# Variants of a minibinder against GemA

The target was the regulatory protein GemA from Enterobacterales.

Target sequence: MKCNLIRIVHTGKSRLGWDDDTYRDVLARLTGKRSASDCSATELEKVVTYMRTVGFAPTASYGRRPRVATGRKGMLSKIEALLAEAGRPWDYLDGIVERMLGEKKPVEWLNDDQVRKLMQMLIVDAKRHGRL

Starting binder: QTAMERQLELSEIDPERGYRGAQAVFSAWFQGPLSAEEAYYQDDEYIPPADERMYEDFFDIRDRYEAWRAANQ

Predicted structure:
Amino acid sequence: MKCNLIRIVHTGKSRLGWDDDTYRDVLARLTGKRSASDCSATELEKVVTYMRTVGFAPTASYGRRPRVATGRKGMLSKIEALLAEAGRPWDYLDGIVERMLGEKKPVEWLNDDQVRKLMQMLIVDAKRHGRL
Amino acid sequence: QTAMERQLELSEIDPERGYRGAQAVFSAWFQGPLSAEEAYYQDDEYIPPADERMYEDFFDIRDRYEAWRAANQ
Repeated sequence: MKCNLIRIVHTGKSRLGWDDDTYRDVLARLTGKRSASDCSATELEKVVTYMRTVGFAPTASYGRRPRVATGRKGMLSKIEALLAEAGRPWDYLDGIVERMLGEKKPVEWLNDDQVRKLMQMLIVDAKRHGRL
Repeated sequence: QTAMERQLELSEIDPERGYRGAQAVFSAWFQGPLSAEEAYYQDDEYIPPADERMYEDFFDIRDRYEAWRAANQ
């Protein structure tokens, strides 16, 4: 099933320590596509096969869904690291939340989807400025 | 064409209106559910390419607006 292959490719990228540029170059070279979701199952199998030849060994965890950022505390820790790398205080994030919601709201009161979206925004900001 | 892409085009002509529109689009998205593609992944750090493009467009609009503000006081 294609969904499982996409998960395997993401696990492989993580295990191999590939940055985005490396991952995109490999994906484009093997499939002609820039996103795993645009690839056919056959194309994704090519990517997984290649990953295995360069060090992504099958394990029991290979057949399981990946576990990253294991909850709200994991996401908040990543947000803190992203802020620190950018030289920004927590007040910076509070300002973003206020502009998004039109009211001051502690980050602790946001739902998990909103916390994830804040983290993703900071990841993109970091990529734009070469911090990732 | 997405809503954020329309604001990016507007920001080329009217940086203030483009930024206000971009903030409204982003606010609505911030309060909405995860995308269908995002729901397939358990990797919290995964960003669907369409969402990543939206974030990049928002930042481009903001940067244009800030440059415009600085030039006009």

Every structure and outcome described here was computed, and none was measured in an experiment.

## Helix 2 and the surface around target Q120

The first design carried F26M, in the binder's helix 2, and its predicted binding was stronger than that of the start. The methionine lay against target M100 and M121, just as the phenylalanine had, but the binder shifted. Binder D44 gained a hydrogen bond to target T70, while binder Y46 lost its backbone bond to target Q120. A flexible side chain may fit these target methionines more easily than a rigid ring. This design became the running best.

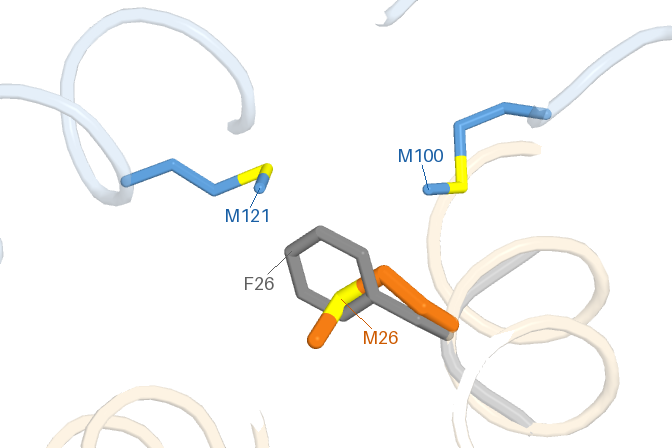
F26M beside target M100 and M121, with the old binder overlaid on the new pose, the old side chain gray, the new one orange and target residues blue. The close-ups each come from a single predicted structure, whose polar contacts are dashed; the text counts only contacts that most of the models share.

Adding P49D and Y55F, both in helix 4, lowered predicted affinity, and neither was kept. Position 49 had no lasting target contact in either form. Binder F55 still rested on target Q120, M121 and V124, but lacked the tyrosine's hydrogen bond to Q120. That loss may have mattered in this setting, though its effect could not be separated from replacing the proline.

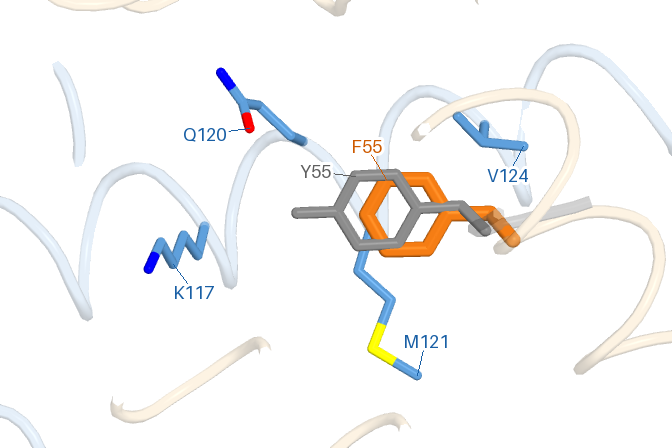
Y55F among target K117, Q120, M121 and V124.

The combination of Y41W, I47S, P49L and A50Q was predicted to be very damaging. Binder I47, in the loop before helix 4, had leaned on target Q120 and I123, and the small, polar serine held neither. The other new side chains found no stable partner, and the pose moved. Losing the isoleucine's nonpolar surface is a plausible cause, although it was not tested alone.

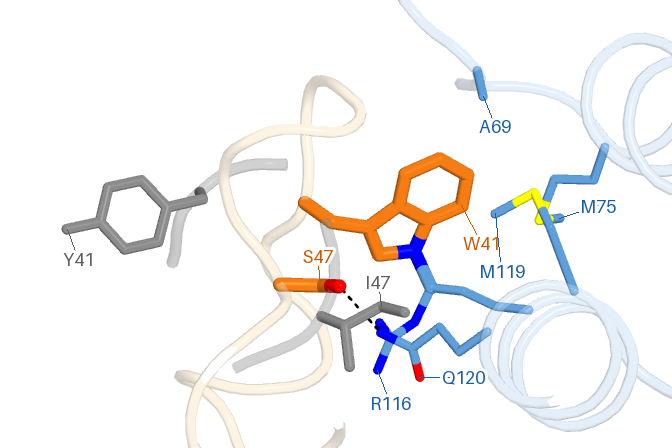
Y41W and I47S near target R116, M119 and Q120, with the old binder overlaid on the new pose.

With D43I and Y55T, predicted binding was far weaker. The binder could no longer be placed reliably, so only the old contacts offered clues. Its loop residue D43 had merely grazed target R67 and R116, whereas Y55 had covered target Q120, M121 and V124. Threonine may be too small and polar for that patch, but D43I could have contributed.

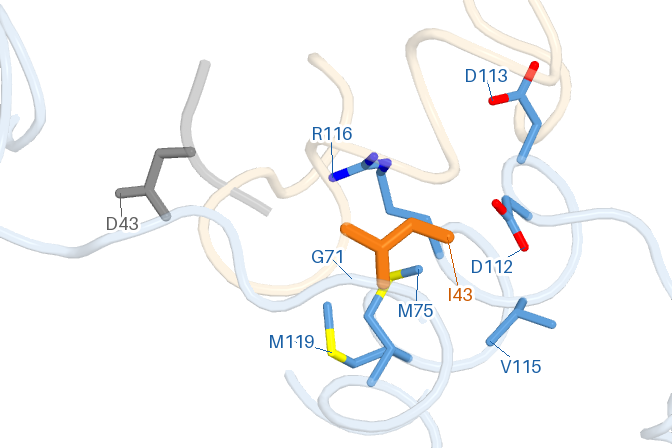
D43I near target D112, D113 and R116, with the variant overlaid on the earlier pose.

## The phenylalanines at binder positions 59 and 30

Predicted affinity was also far lower for E37F with F59V, and the complex had no dependable arrangement. Binder E37, in helix 3, had made no consistent contact. F59, in helix 4, had spanned target M121, V124, D125 and R128. An aromatic ring can cover both nonpolar residues and the carbon stems of charged ones, and valine probably lacked the reach.

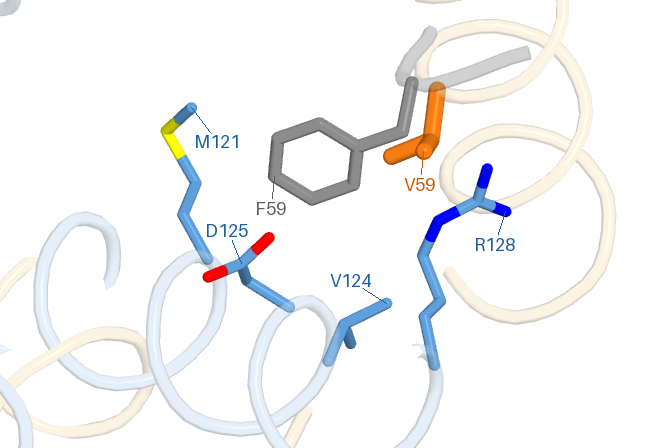
F59V with target M121, V124, D125 and R128, overlaid on the earlier pose.

A design combining A50D, R53M, F59R and R62H, all in helix 4, had much weaker predicted binding. Its placement on the target was uncertain. Binder A50 and R53 had lacked regular partners, and R62 had only brushed target D125. Suspicion again fell on position 59, where arginine would put a positive charge beside nonpolar residues and target R128, though the accompanying mutations prevented a firm assignment.

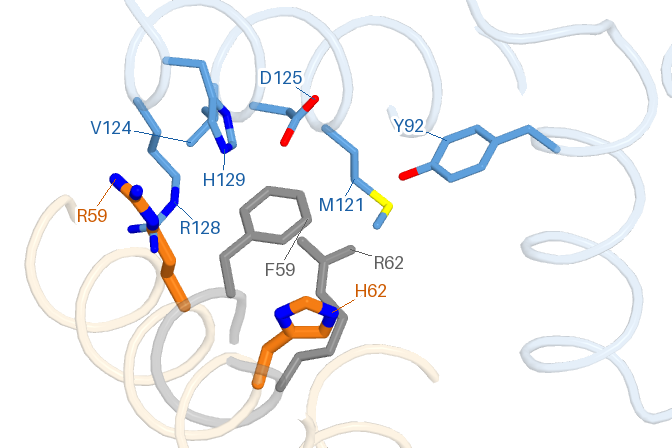
F59R and R62H near target M121, V124, D125 and R128, overlaid on the earlier pose.

On its own, F30R in helix 2 was predicted to be severely damaging. The phenylalanine had nestled among target M100, L101, L110, Q114 and L118, and with arginine no trustworthy pose emerged. Burying a charge in this largely hydrophobic pocket would mean stripping away its water with little compensation, which likely explains the result. The F26M design remained the running best.

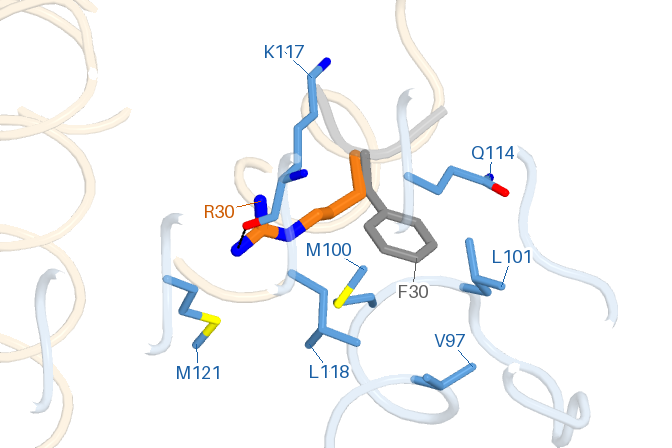
F30R among target M100, L101, Q114, K117 and L118.

## The loops flanking helix 3

The loop mutations A36Y and I47Q made predicted binding far weaker. Binder A36 had made glancing contact with target N4, and tyrosine established nothing lasting. Glutamine at 47 gave up the contacts with target Q120 and I123, and the binder shifted. Since serine had lost the same contacts, this position seemed to need a nonpolar side chain, although both substitutions came with other mutations.

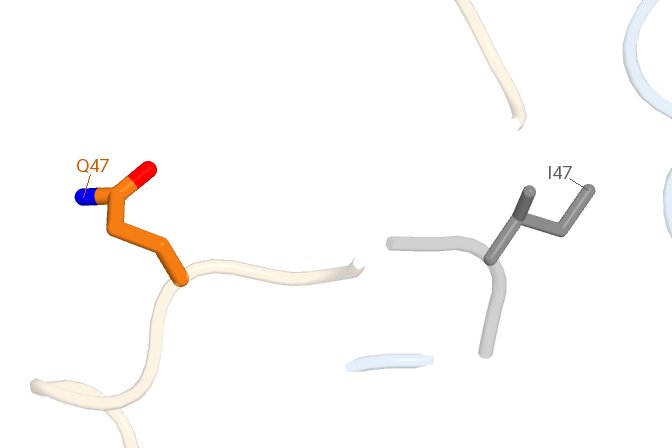
I47Q, with the old binder overlaid on the new pose and no target residue near enough to draw.

Next came P33D with R53Q, for which predicted affinity was much lower. The backbone of binder P33, just after helix 2, had formed a hydrogen bond to target K117. Aspartate lost that bond and sat close to the negatively charged target D113, in an altered pose. Position 53 engaged the target neither before nor after, so charge repulsion or a change in loop shape was the likelier explanation.

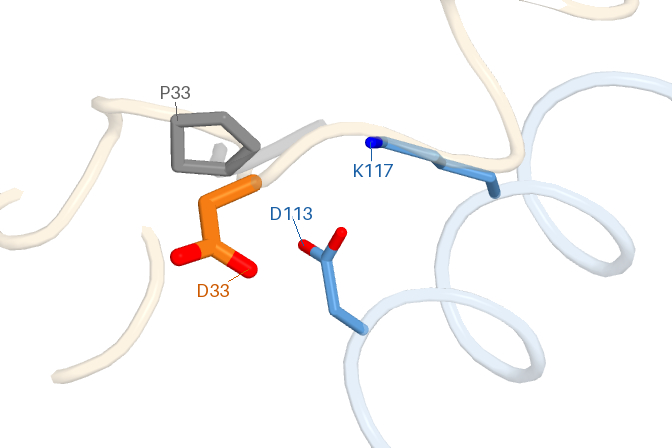
P33D beside target D113 and K117.

When P33D was combined with Y40M, D43W and E52K, the set was predicted to be highly damaging. No reliable complex was obtained. In the running best, binder Y40 had touched target I8, D43 had been peripheral, and E52 had formed a salt bridge with target K127. Lysine at 52 would turn that attraction into repulsion, but any such cost was confounded with the other mutations, including P33D. None was carried forward.

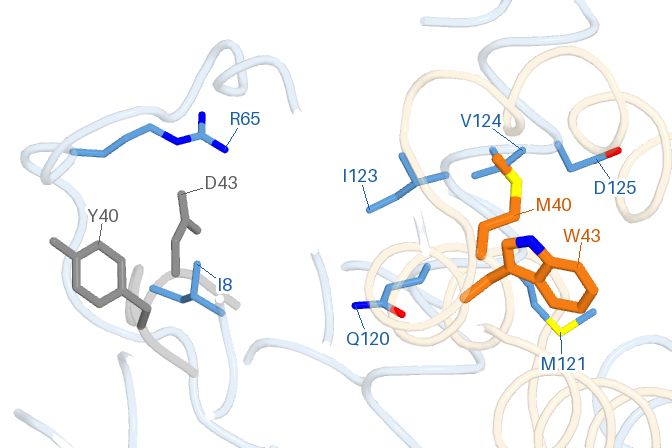
D43W and Y40M with target residues including I8, R65 and Q120, overlaid on the earlier pose.

## Helix 4 and the patch around target M121

Predicted binding was stronger with D51V and F58Y, both in helix 4. Valine came lightly against target Q120, where aspartate had made no regular contact, and Y58 kept the phenylalanine's contact with target M121. As the pose adjusted, the backbone of binder D44 bonded to target R116, and binder Y55 bonded to the backbone of target K117. The small local changes did not clearly explain the gain. Both mutations joined F26M in the running best.

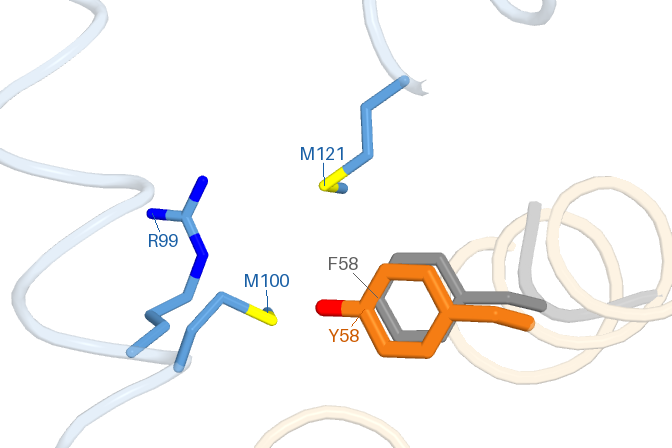
F58Y near target R99, M100 and M121.

Together, Y19H, S27R, Y46E and Y55E gave a far lower predicted affinity and were dropped. The binder's position could not be resolved with confidence. Its Y19 and Y46 had been marginal contacts, but S27 had hydrogen-bonded to the backbone of target M100, and Y55 had lain across target Q120, M121 and V124. A bulky arginine at 27 or a charge against that partly nonpolar patch could each have been disruptive.

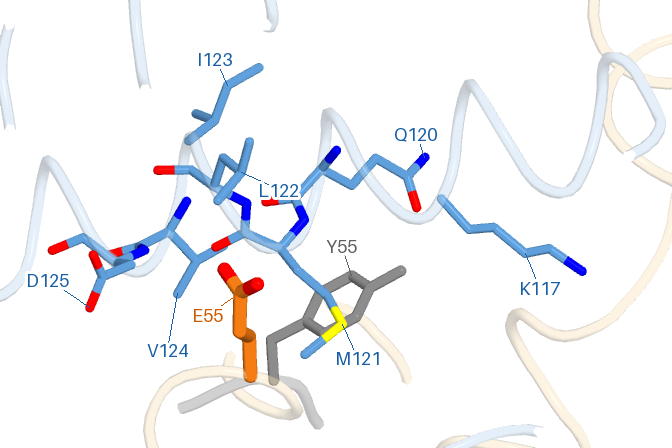
Y55E among target K117, Q120, M121 and V124, overlaid on the earlier pose.

The set Q23L, L34E, D44P and Y55I was predicted to be advantageous. Binder I55 retained the packing against target Q120, M121 and V124 without the tyrosine's hydrogen bonds, so those were dispensable in this setting. Binder L23 skimmed target R99 and M100, E34 stayed against target D113, and P44 lost the backbone bond to target R116.

In the shifted pose, binder W29 reached target M121, while binder Y40 met target R116 and hydrogen-bonded to target Q120. These contacts may have compensated for the losses, but no single mutation could be credited. All four passed into the running best.

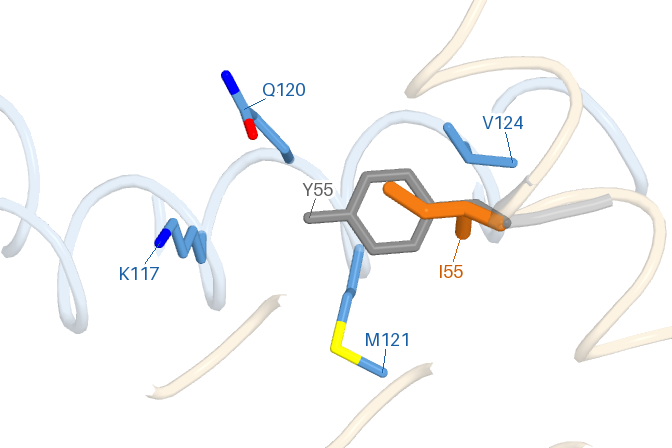
Y55I with target K117, Q120, M121 and V124.

The single mutation I55W weakened predicted binding and was not retained. Tryptophan still contacted target M121 and V124, but exchanged Q120 for M100. Meanwhile, binder M26 and W29 both lost their hold on target M121. The large indole ring may have crowded a surface that helix 2 and helix 4 had been sharing.

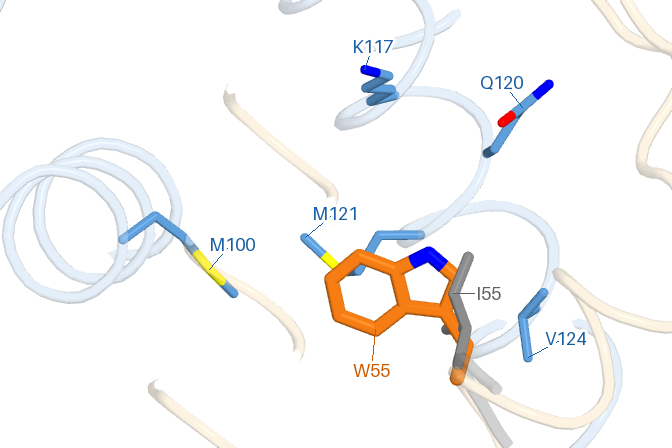
I55W near target M100, Q120, M121 and V124.

## Helix 2 beside target R99 and M100

Pairing F30I with I55W left predicted affinity far below that of the running best. W55 made the same contacts as it had alone, while I30 only grazed the pocket that phenylalanine had filled and no longer reached target L110. Because I55W alone had cost less, the additional loss pointed to F30I. Hydrophobicity was apparently insufficient here without the size and shape of the ring.

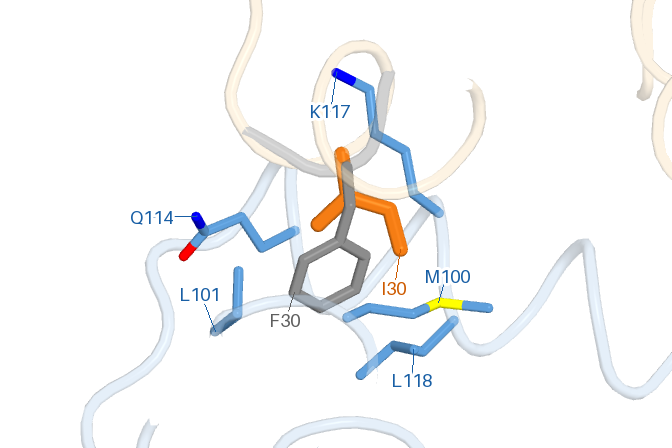
F30I among target M100, L101, Q114, K117 and L118, with the old binder overlaid on the new pose.

L23I, in helix 2, was predicted to be tolerated, leaving the design about level with the running best. Isoleucine sat more firmly against target R99, and in the shifted pose binder Y19 gained a hydrogen bond to the same residue. However, binder Y40 lost its contacts with target R116 and Q120. Gains and losses may have cancelled, and the running best kept L23.

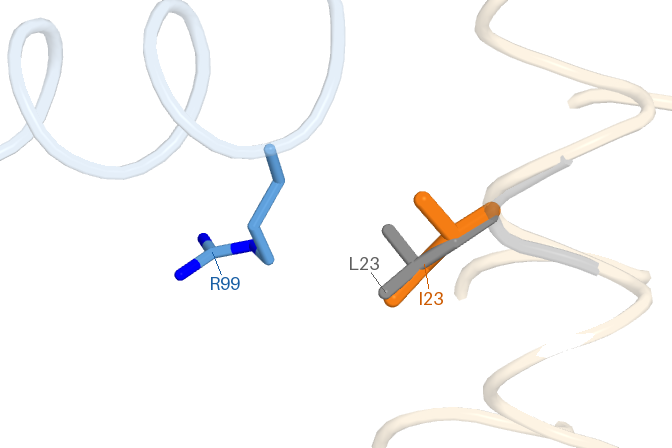
L23I beside target R99, with the old binder overlaid on the new pose.

## The interface as a whole

The best design overall carried Q23L, F26M, L34E, D44P, D51V, Y55I and F58Y, and its predicted binding was far stronger than that of the start.

Final binder: QTAMERQLELSEIDPERGYRGALAVMSAWFQGPESAEEAYYQDPEYIPPAVERMIEDYFDIRDRYEAWRAANQ

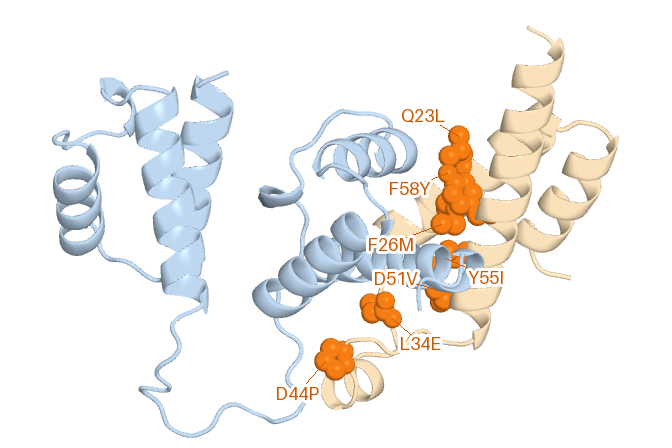
The final complex, with the target pale blue, the binder pale orange and side chains that differ from the start shown as orange spheres.

The predictions favored a binder that covered GemA's nonpolar surface with well-fitted side chains. In helix 2, that meant phenylalanine at 30 for the pocket around target L101, L110 and L118, and methionine at 26 against target M100 and M121. In helix 4, it meant an aromatic ring at 59 and a hydrophobic residue smaller than tryptophan at 55, both against target M121 and V124. Isoleucine at 47 extended the coverage to target I123. Support for positions 47 and 59, and much of that for 55, came from combined mutations.

Polar contacts surrounded this core in the final model, though none was tested in isolation. The binder's backbone bonded to target K117 and Q120, and its S27 to the backbone of target M100. Acidic side chains met basic ones: binder E45 with target K78, binder E52 with target K127, and binder D60 and D63 with target R128.

The predictions disfavored designs with charged or undersized residues at binder positions 30 and 59, polar residues at 47, threonine, glutamate or tryptophan at 55, or an aspartate at 33 beside target D113.